Substitutions in a nanobody directed at clostridial YbeY

The site on endoribonuclease YbeY from Clostridia poses a mixed chemical problem. Its strands, loops and a neighbouring helix expose hydrophobic side chains among many glutamates and aspartates, so a binder has to cover nonpolar surface while accommodating charged groups that are costly to remove from water. The binder here is a nanobody of 118 residues.

Target sequence: MEIFIENIQDKIEITDEILELMEKAIKMCLEHEKFEYPYEVSIILTDNEKIREINYEQRNIDKPTDVLSFPIVDMYDGVIKSSQGDFDLDEGRIILGDILISMEKAKEQSMEYGHSFERELIFLLTHGVFHLLGYDHDTPEREKKMFEKQEAILKSLNLERN

Starting nanobody: QVQLVESGGGLVRPGGSLRLSCAASGSLSSMSRVGWYRQAPGKQRELVARIIPLGITIYADSVKGRFTISRDNAKNAVYLQMNSLKPEDTAVYYCNARVTASGGQSYWGQGTQVTVSS

All structures and binding outcomes are computed, and none is measured. Residues are numbered sequentially along each chain, without an antibody numbering scheme. In the starting model, the nanobody meets the target through its framework and its complementarity-determining loops, CDR1, CDR2 and CDR3. Each candidate is made from, and compared with, the current lead, which is the best design up to that point.

1. The I56V variant is predicted to be a worse binder than the starting design. In CDR2, I56 rests against target I8 and I44, whereas valine, shorter by a methylene group, keeps only I44. Nearby, binder L54 loses its contact with target E53. The smaller side chain probably leaves this hydrophobic patch underfilled, and isoleucine stays.

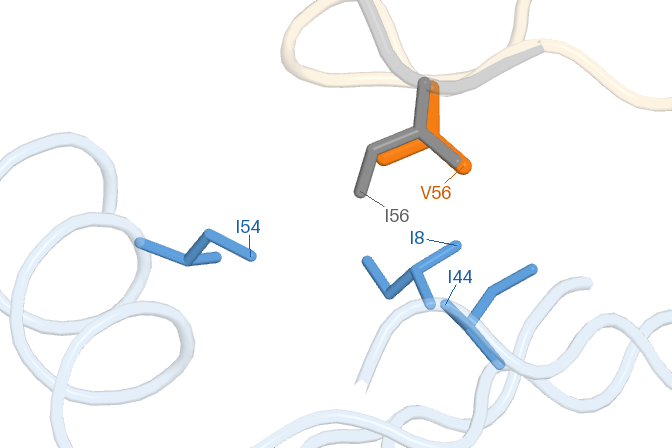
I56V is shown with target I8, I44 and I54, with the old side chain in gray, the new one in orange and target residues in blue. Here and below, any dashes link polar atoms that lie close in one sampled model; the text follows the consensus of the predictions, so the two can differ.

2. Modelled binding after P53N moves neither up nor down to any clear degree. The CDR2 proline lies against target Q58, while asparagine finds no lasting partner. Binder L54 exchanges target E53 and E57 for Q58, F70 and L100, and binder I52 loses target I44. These gains and losses may roughly cancel. The current lead is unchanged.

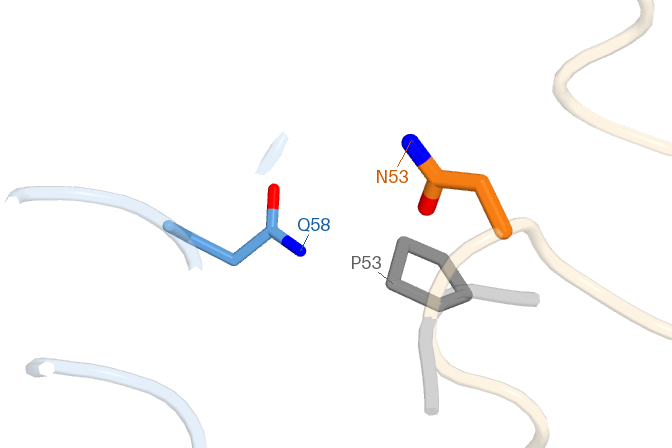
P53N is shown beside target Q58.

3. When G103W is applied, binding is expected to weaken. This CDR3 glycine forms a backbone hydrogen bond with target I72. Tryptophan instead lies against target F70 and P71, and the nanobody shifts on the site. Binder Q44 gains packing with target R93 and binder R98 moves from target I95 to I72, but binder I52 and I56 lose target D98 and I44, respectively. Accommodating the bulky ring appears to cost packing in CDR2, and glycine is kept.

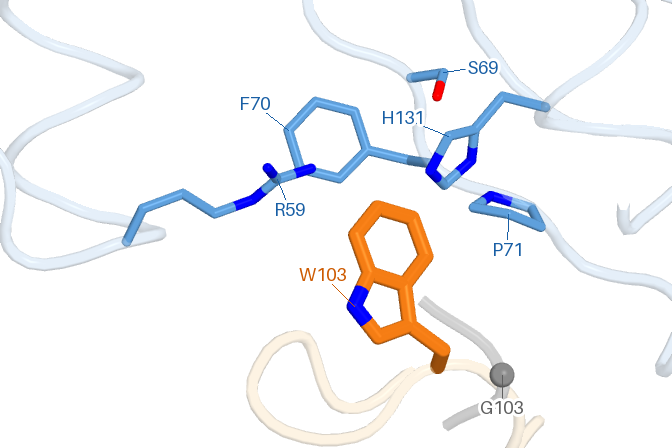
G103W is shown with target R59, S69, F70, P71 and H131, with the old binder laid onto the new pose.

4. The binder receives R50K, and the predicted outcome is an improvement. In CDR2, R50 hydrogen-bonds to target S42. Lysine preserves that bond and adds salt bridges to target E40 and D98. Elsewhere, binder L47 gains contact with target E40, binder R98 moves from target I95 to I72, and binder R45 loses its salt bridge to target E91. Since the charge is unchanged, the benefit probably comes from how the compact ammonium group fits among the carboxylates. This candidate becomes the current lead.

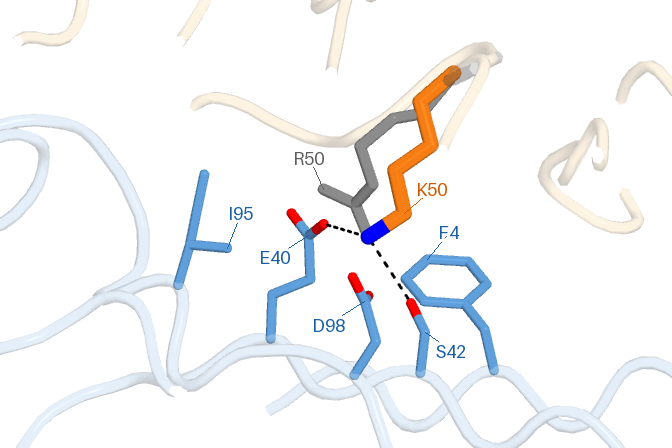
R50K is shown among target F4, E40, S42, I95 and D98.

5. Swapped into the current lead, I58F impairs computed binding. The CDR2 isoleucine covers target F4 and I44. Phenylalanine reaches these as well as E6 and S42, but the binding pose moves. Binder R33 gains a salt bridge to target E40 and binder W108 meets target I95, while binder R45 loses its backbone hydrogen bond to target R93 and binder I52 loses target D98. The ring may be too large to sit on these strands without disturbing the rest of the interface. The substitution is dropped.

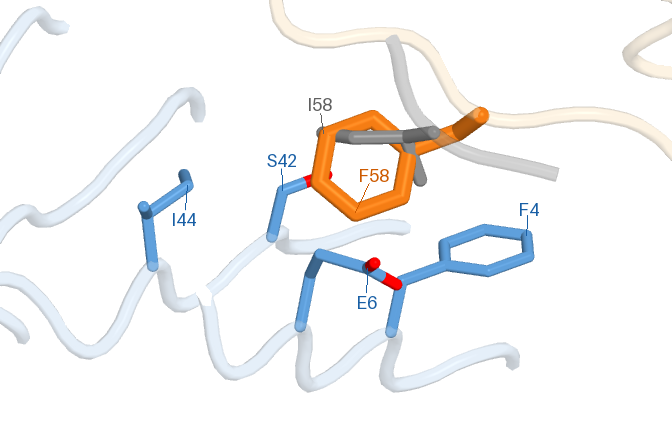
I58F is shown against target F4, E6, S42 and I44.

6. The model suggests that S102D leaves affinity about where it was. In CDR3, S102 touches target P71, whereas aspartate makes no stable contact. The backbone hydrogen bond between binder G103 and target I72 also disappears. The contacts do not explain why these losses carry no clear cost. The current lead keeps serine.

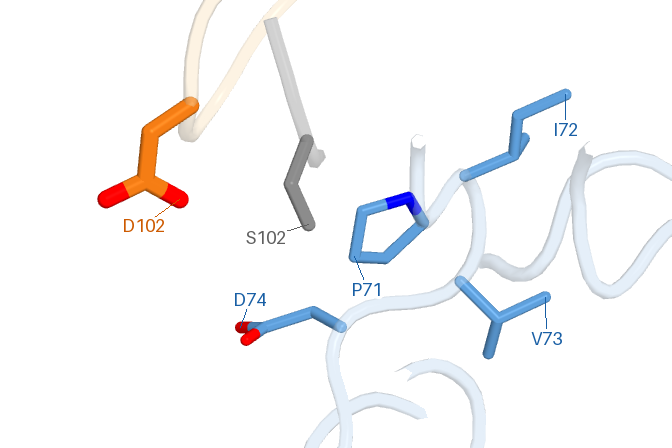
S102D is shown alongside target P71, I72, V73 and D74.

7. The S106G variant is predicted to be about as good a binder as the current lead. The CDR3 serine hydrogen-bonds to target D86, and glycine bonds to the same residue through the backbone. The hydroxyl therefore seems dispensable, although removing it brings no advantage and the substitution is not carried forward.

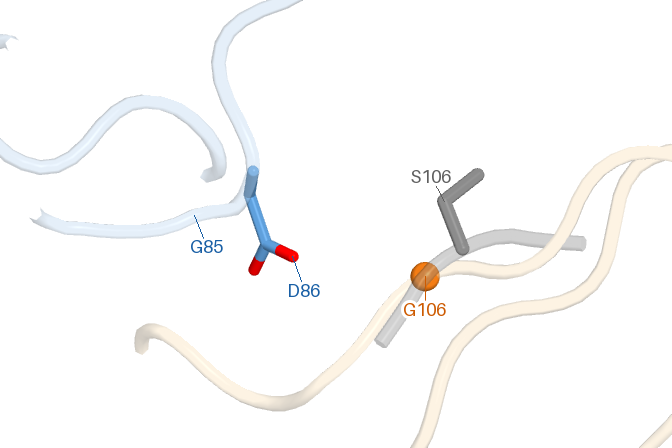
S106G is shown near target G85 and D86.

8. Per the model, binding after P53R moves sharply downward. Proline contacts target Q58, but the arginine variant cannot be placed reliably on the target, so no new contacts can be assigned. A positive charge might seem suited to the nearby target E53 and E57. One possibility is that the long, charged side chain cannot be accommodated against this helix, but the cause remains uncertain. The candidate is set aside.

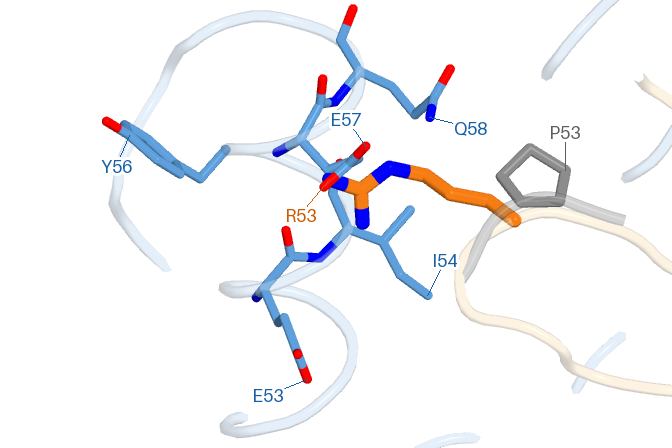
P53R is shown with target E53, I54, Y56, E57 and Q58, with the variant laid onto the earlier design's pose.

9. With S102P applied, binding is expected to strengthen. Serine contacts only target P71, while proline lies against both P71 and D74. Binder Y37 loses its contact with target I95. The proline ring offers more nonpolar surface and restricts the backbone, and either property could help CDR3 settle against this target loop. S102P joins R50K in the current lead.

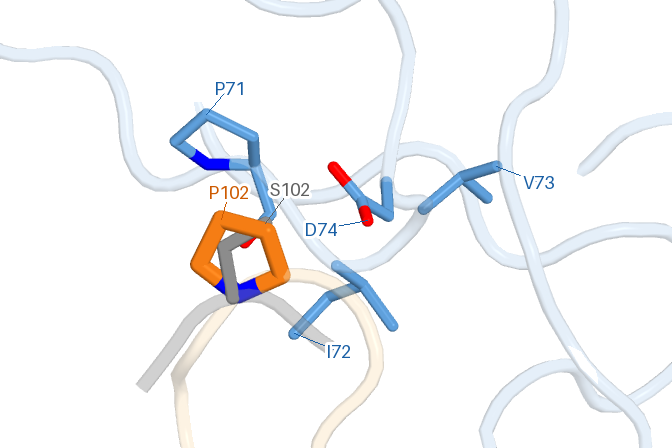
S102P is shown alongside target P71, I72, V73 and D74.

10. The substitution I58Q is made, and the computed outcome is a large decline in binding. Glutamine gives up the isoleucine's packing with target F4 and I44, instead touching E6 and hydrogen-bonding to S42. Binder R45 loses its backbone hydrogen bond to target R93. A new salt bridge from binder R33 to target E40 and renewed contact between binder Y37 and target I95 do not compensate. A polar amide is probably a poor cover for this hydrophobic patch, and isoleucine is retained.

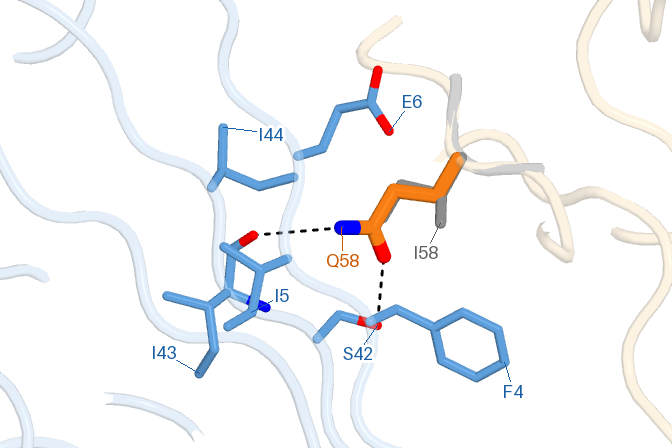
I58Q is shown with target F4, I5, E6, S42, I43 and I44.

11. Introduced into the current lead, I58V does not appreciably alter predicted binding. Valine keeps target F4 and exchanges I44 for E6, while binder Y59 gains a backbone hydrogen bond to target E6. Together with the phenylalanine and glutamine results, this suggests that the position suits a branched aliphatic side chain of modest size. The current lead stays as it is.

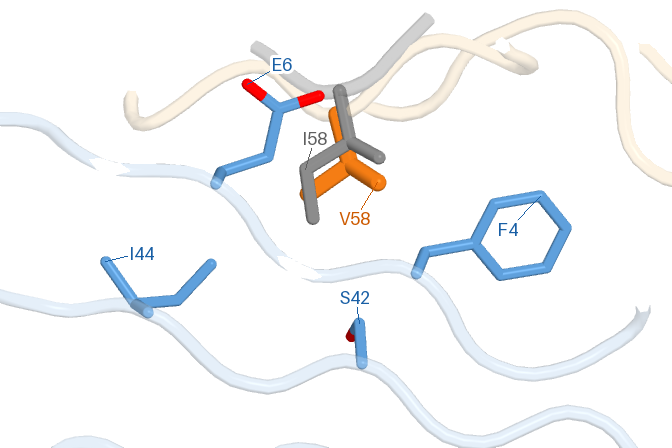
I58V is shown against target F4, E6, S42 and I44.

12. The model indicates that R98G leaves affinity roughly unchanged. The CDR3 arginine only grazes target I72, D88 and I95, and glycine has no persistent contact. Binder T100 now meets target P71, binder A101 forms a backbone hydrogen bond with that proline, and binder Y37 regains target I95. In exchange, binder P102 loses target P71 and D74, and binder G103 loses its bond to target I72. CDR3 seems to have an alternative arrangement of similar value. The substitution is not adopted.

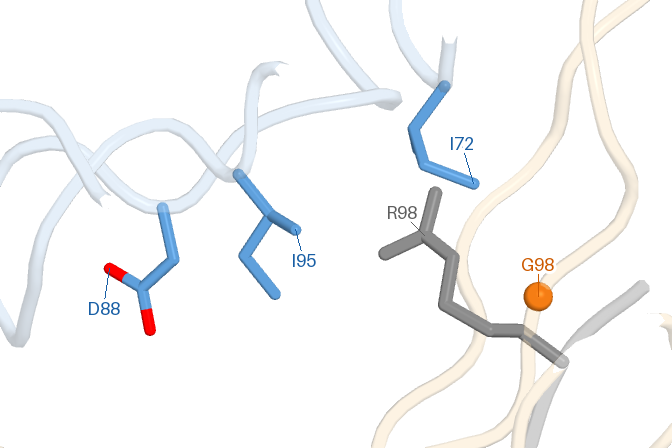
R98G is shown with target I72, D88 and I95.

13. The P53L variant is a better predicted binder than the current lead. Leucine keeps the proline's contact with target Q58 and extends to F70, and binder R45 gains a salt bridge to target D88. A nonpolar side chain long enough to reach the aromatic ring is a plausible source of the gain, which neither asparagine nor arginine provides. P53L is carried forward with R50K/S102P.

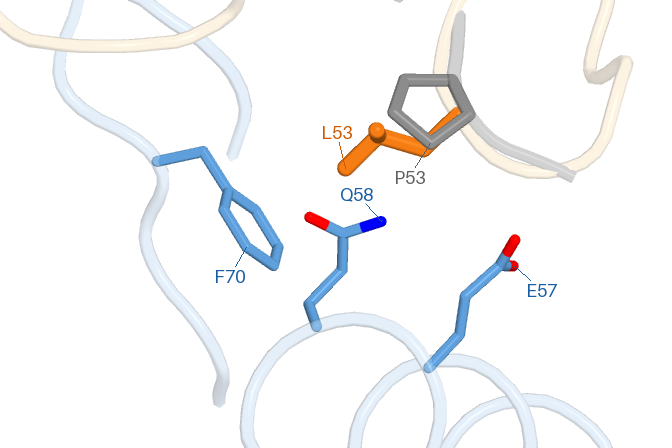
P53L is shown beside target E57, Q58 and F70.

14. Relative to the current lead, modelled binding after L53E moves downward. The leucine's contacts with target Q58 and F70 are lost, and the new carboxylate sits close to target D98. Binder K50 recovers its salt bridge to target D98, which is absent in the current lead, but this is not enough. Lost packing and charge repulsion probably both contribute. Leucine stays.

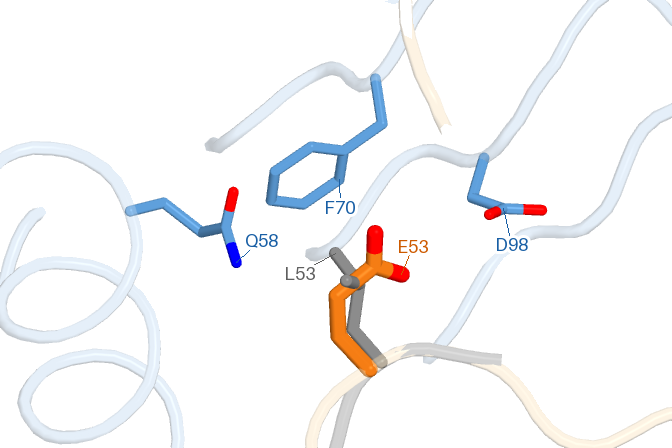
L53E is shown with target Q58, F70 and D98.

15. When R33E is applied, the predicted hold on the target weakens. In CDR1, R33 lies against target I72 and forms a salt bridge with target D98. Glutamate does neither and places a negative charge beside that aspartate. Binder I52 and T100 also lose target D98 and F70, respectively. Binder K50 again pairs with target D98, but apparently cannot offset the charge reversal and lost packing. Arginine is kept.

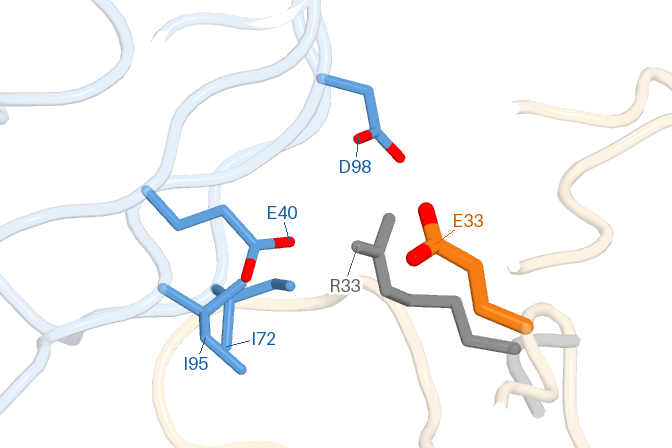
R33E is shown among target E40, I72, I95 and D98.

16. The binder receives I56Y, and the outcome is a decline in computed binding. Tyrosine keeps the isoleucine's contact with target I8 but trades I44 for I54, and binder R45 loses a backbone hydrogen bond with target E91. With valine also unfavorable here, the likely requirement is a shape that meets target I8 and I44 together. The substitution is discarded.

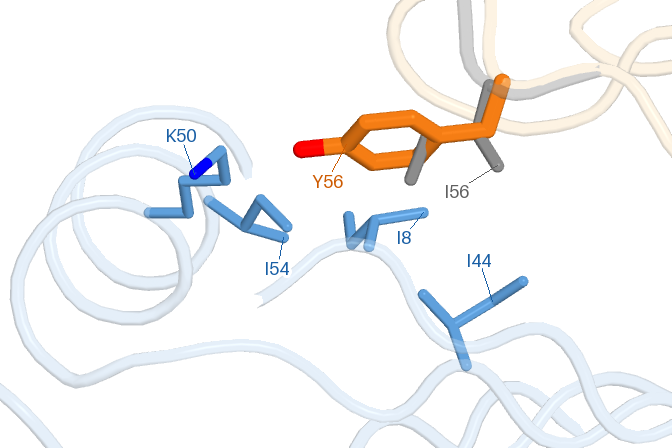
I56Y is shown with target I8, I44, K50 and I54.

17. Placed in the current lead, L53D impairs predicted binding. Like glutamate, aspartate forfeits the packing with target Q58 and F70 and brings a negative charge near target D98. Shortening the acidic side chain does not remove the penalty, which suggests that its chemistry matters more than its length. Leucine is retained.

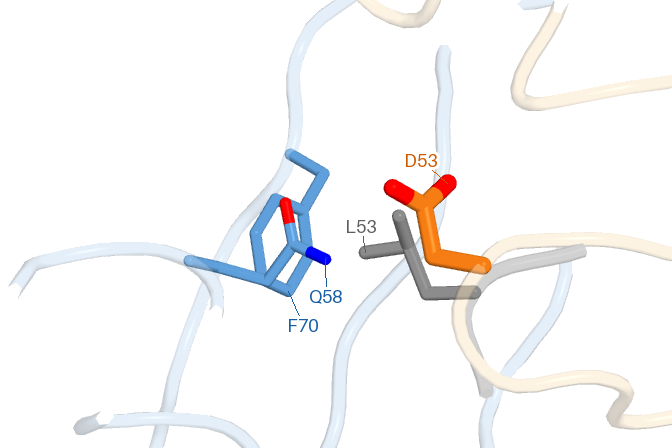
L53D is shown beside target Q58 and F70.

The best design overall is R50K/P53L/S102P. It is predicted to bind far better than the starting nanobody, and its interface is modelled with confidence.

Final nanobody: QVQLVESGGGLVRPGGSLRLSCAASGSLSSMSRVGWYRQAPGKQRELVAKIILLGITIYADSVKGRFTISRDNAKNAVYLQMNSLKPEDTAVYYCNARVTAPGGQSYWGQGTQVTVSS

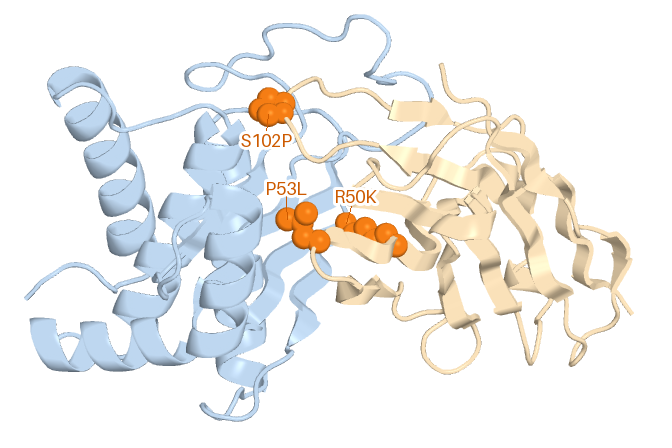
The whole final complex is shown with the target in pale blue, the binder in pale orange and the R50K/P53L/S102P side chains as orange spheres.

On this target, the predictions favor an aliphatic CDR2 surface with closely matched side-chain sizes. Binder I52, I56 and I58 gather around target I44, with I56 also covering target I8 and I58 covering target F4. Binder L53 spans target Q58 and F70, and binder L54 lies along the target helix. Isoleucine is the best residue tried at binder position 56, isoleucine or valine serves at 58, and leucine is preferred at 53.

Around this surface, the models favor positive groups placed to meet particular acids: binder R33 with target D98, and lysine in preference to arginine at binder position 50, beside target E40 and S42. Framework residues Y37, R45, L47 and K64 add contacts, although none is tested by substitution. In CDR3, proline at 102 and glycine at 103 suit the target loop from P71 to D74, while the side chains of binder R98 and S106 each appear dispensable.

The predictions argue against acidic residues at binder positions 33 and 53, near target D98, and against the aromatic replacements tried at 56, 58 and 103. The largest predicted losses come from glutamine at binder position 58 and arginine at 53, so even on this acidic site both positions are best kept nonpolar.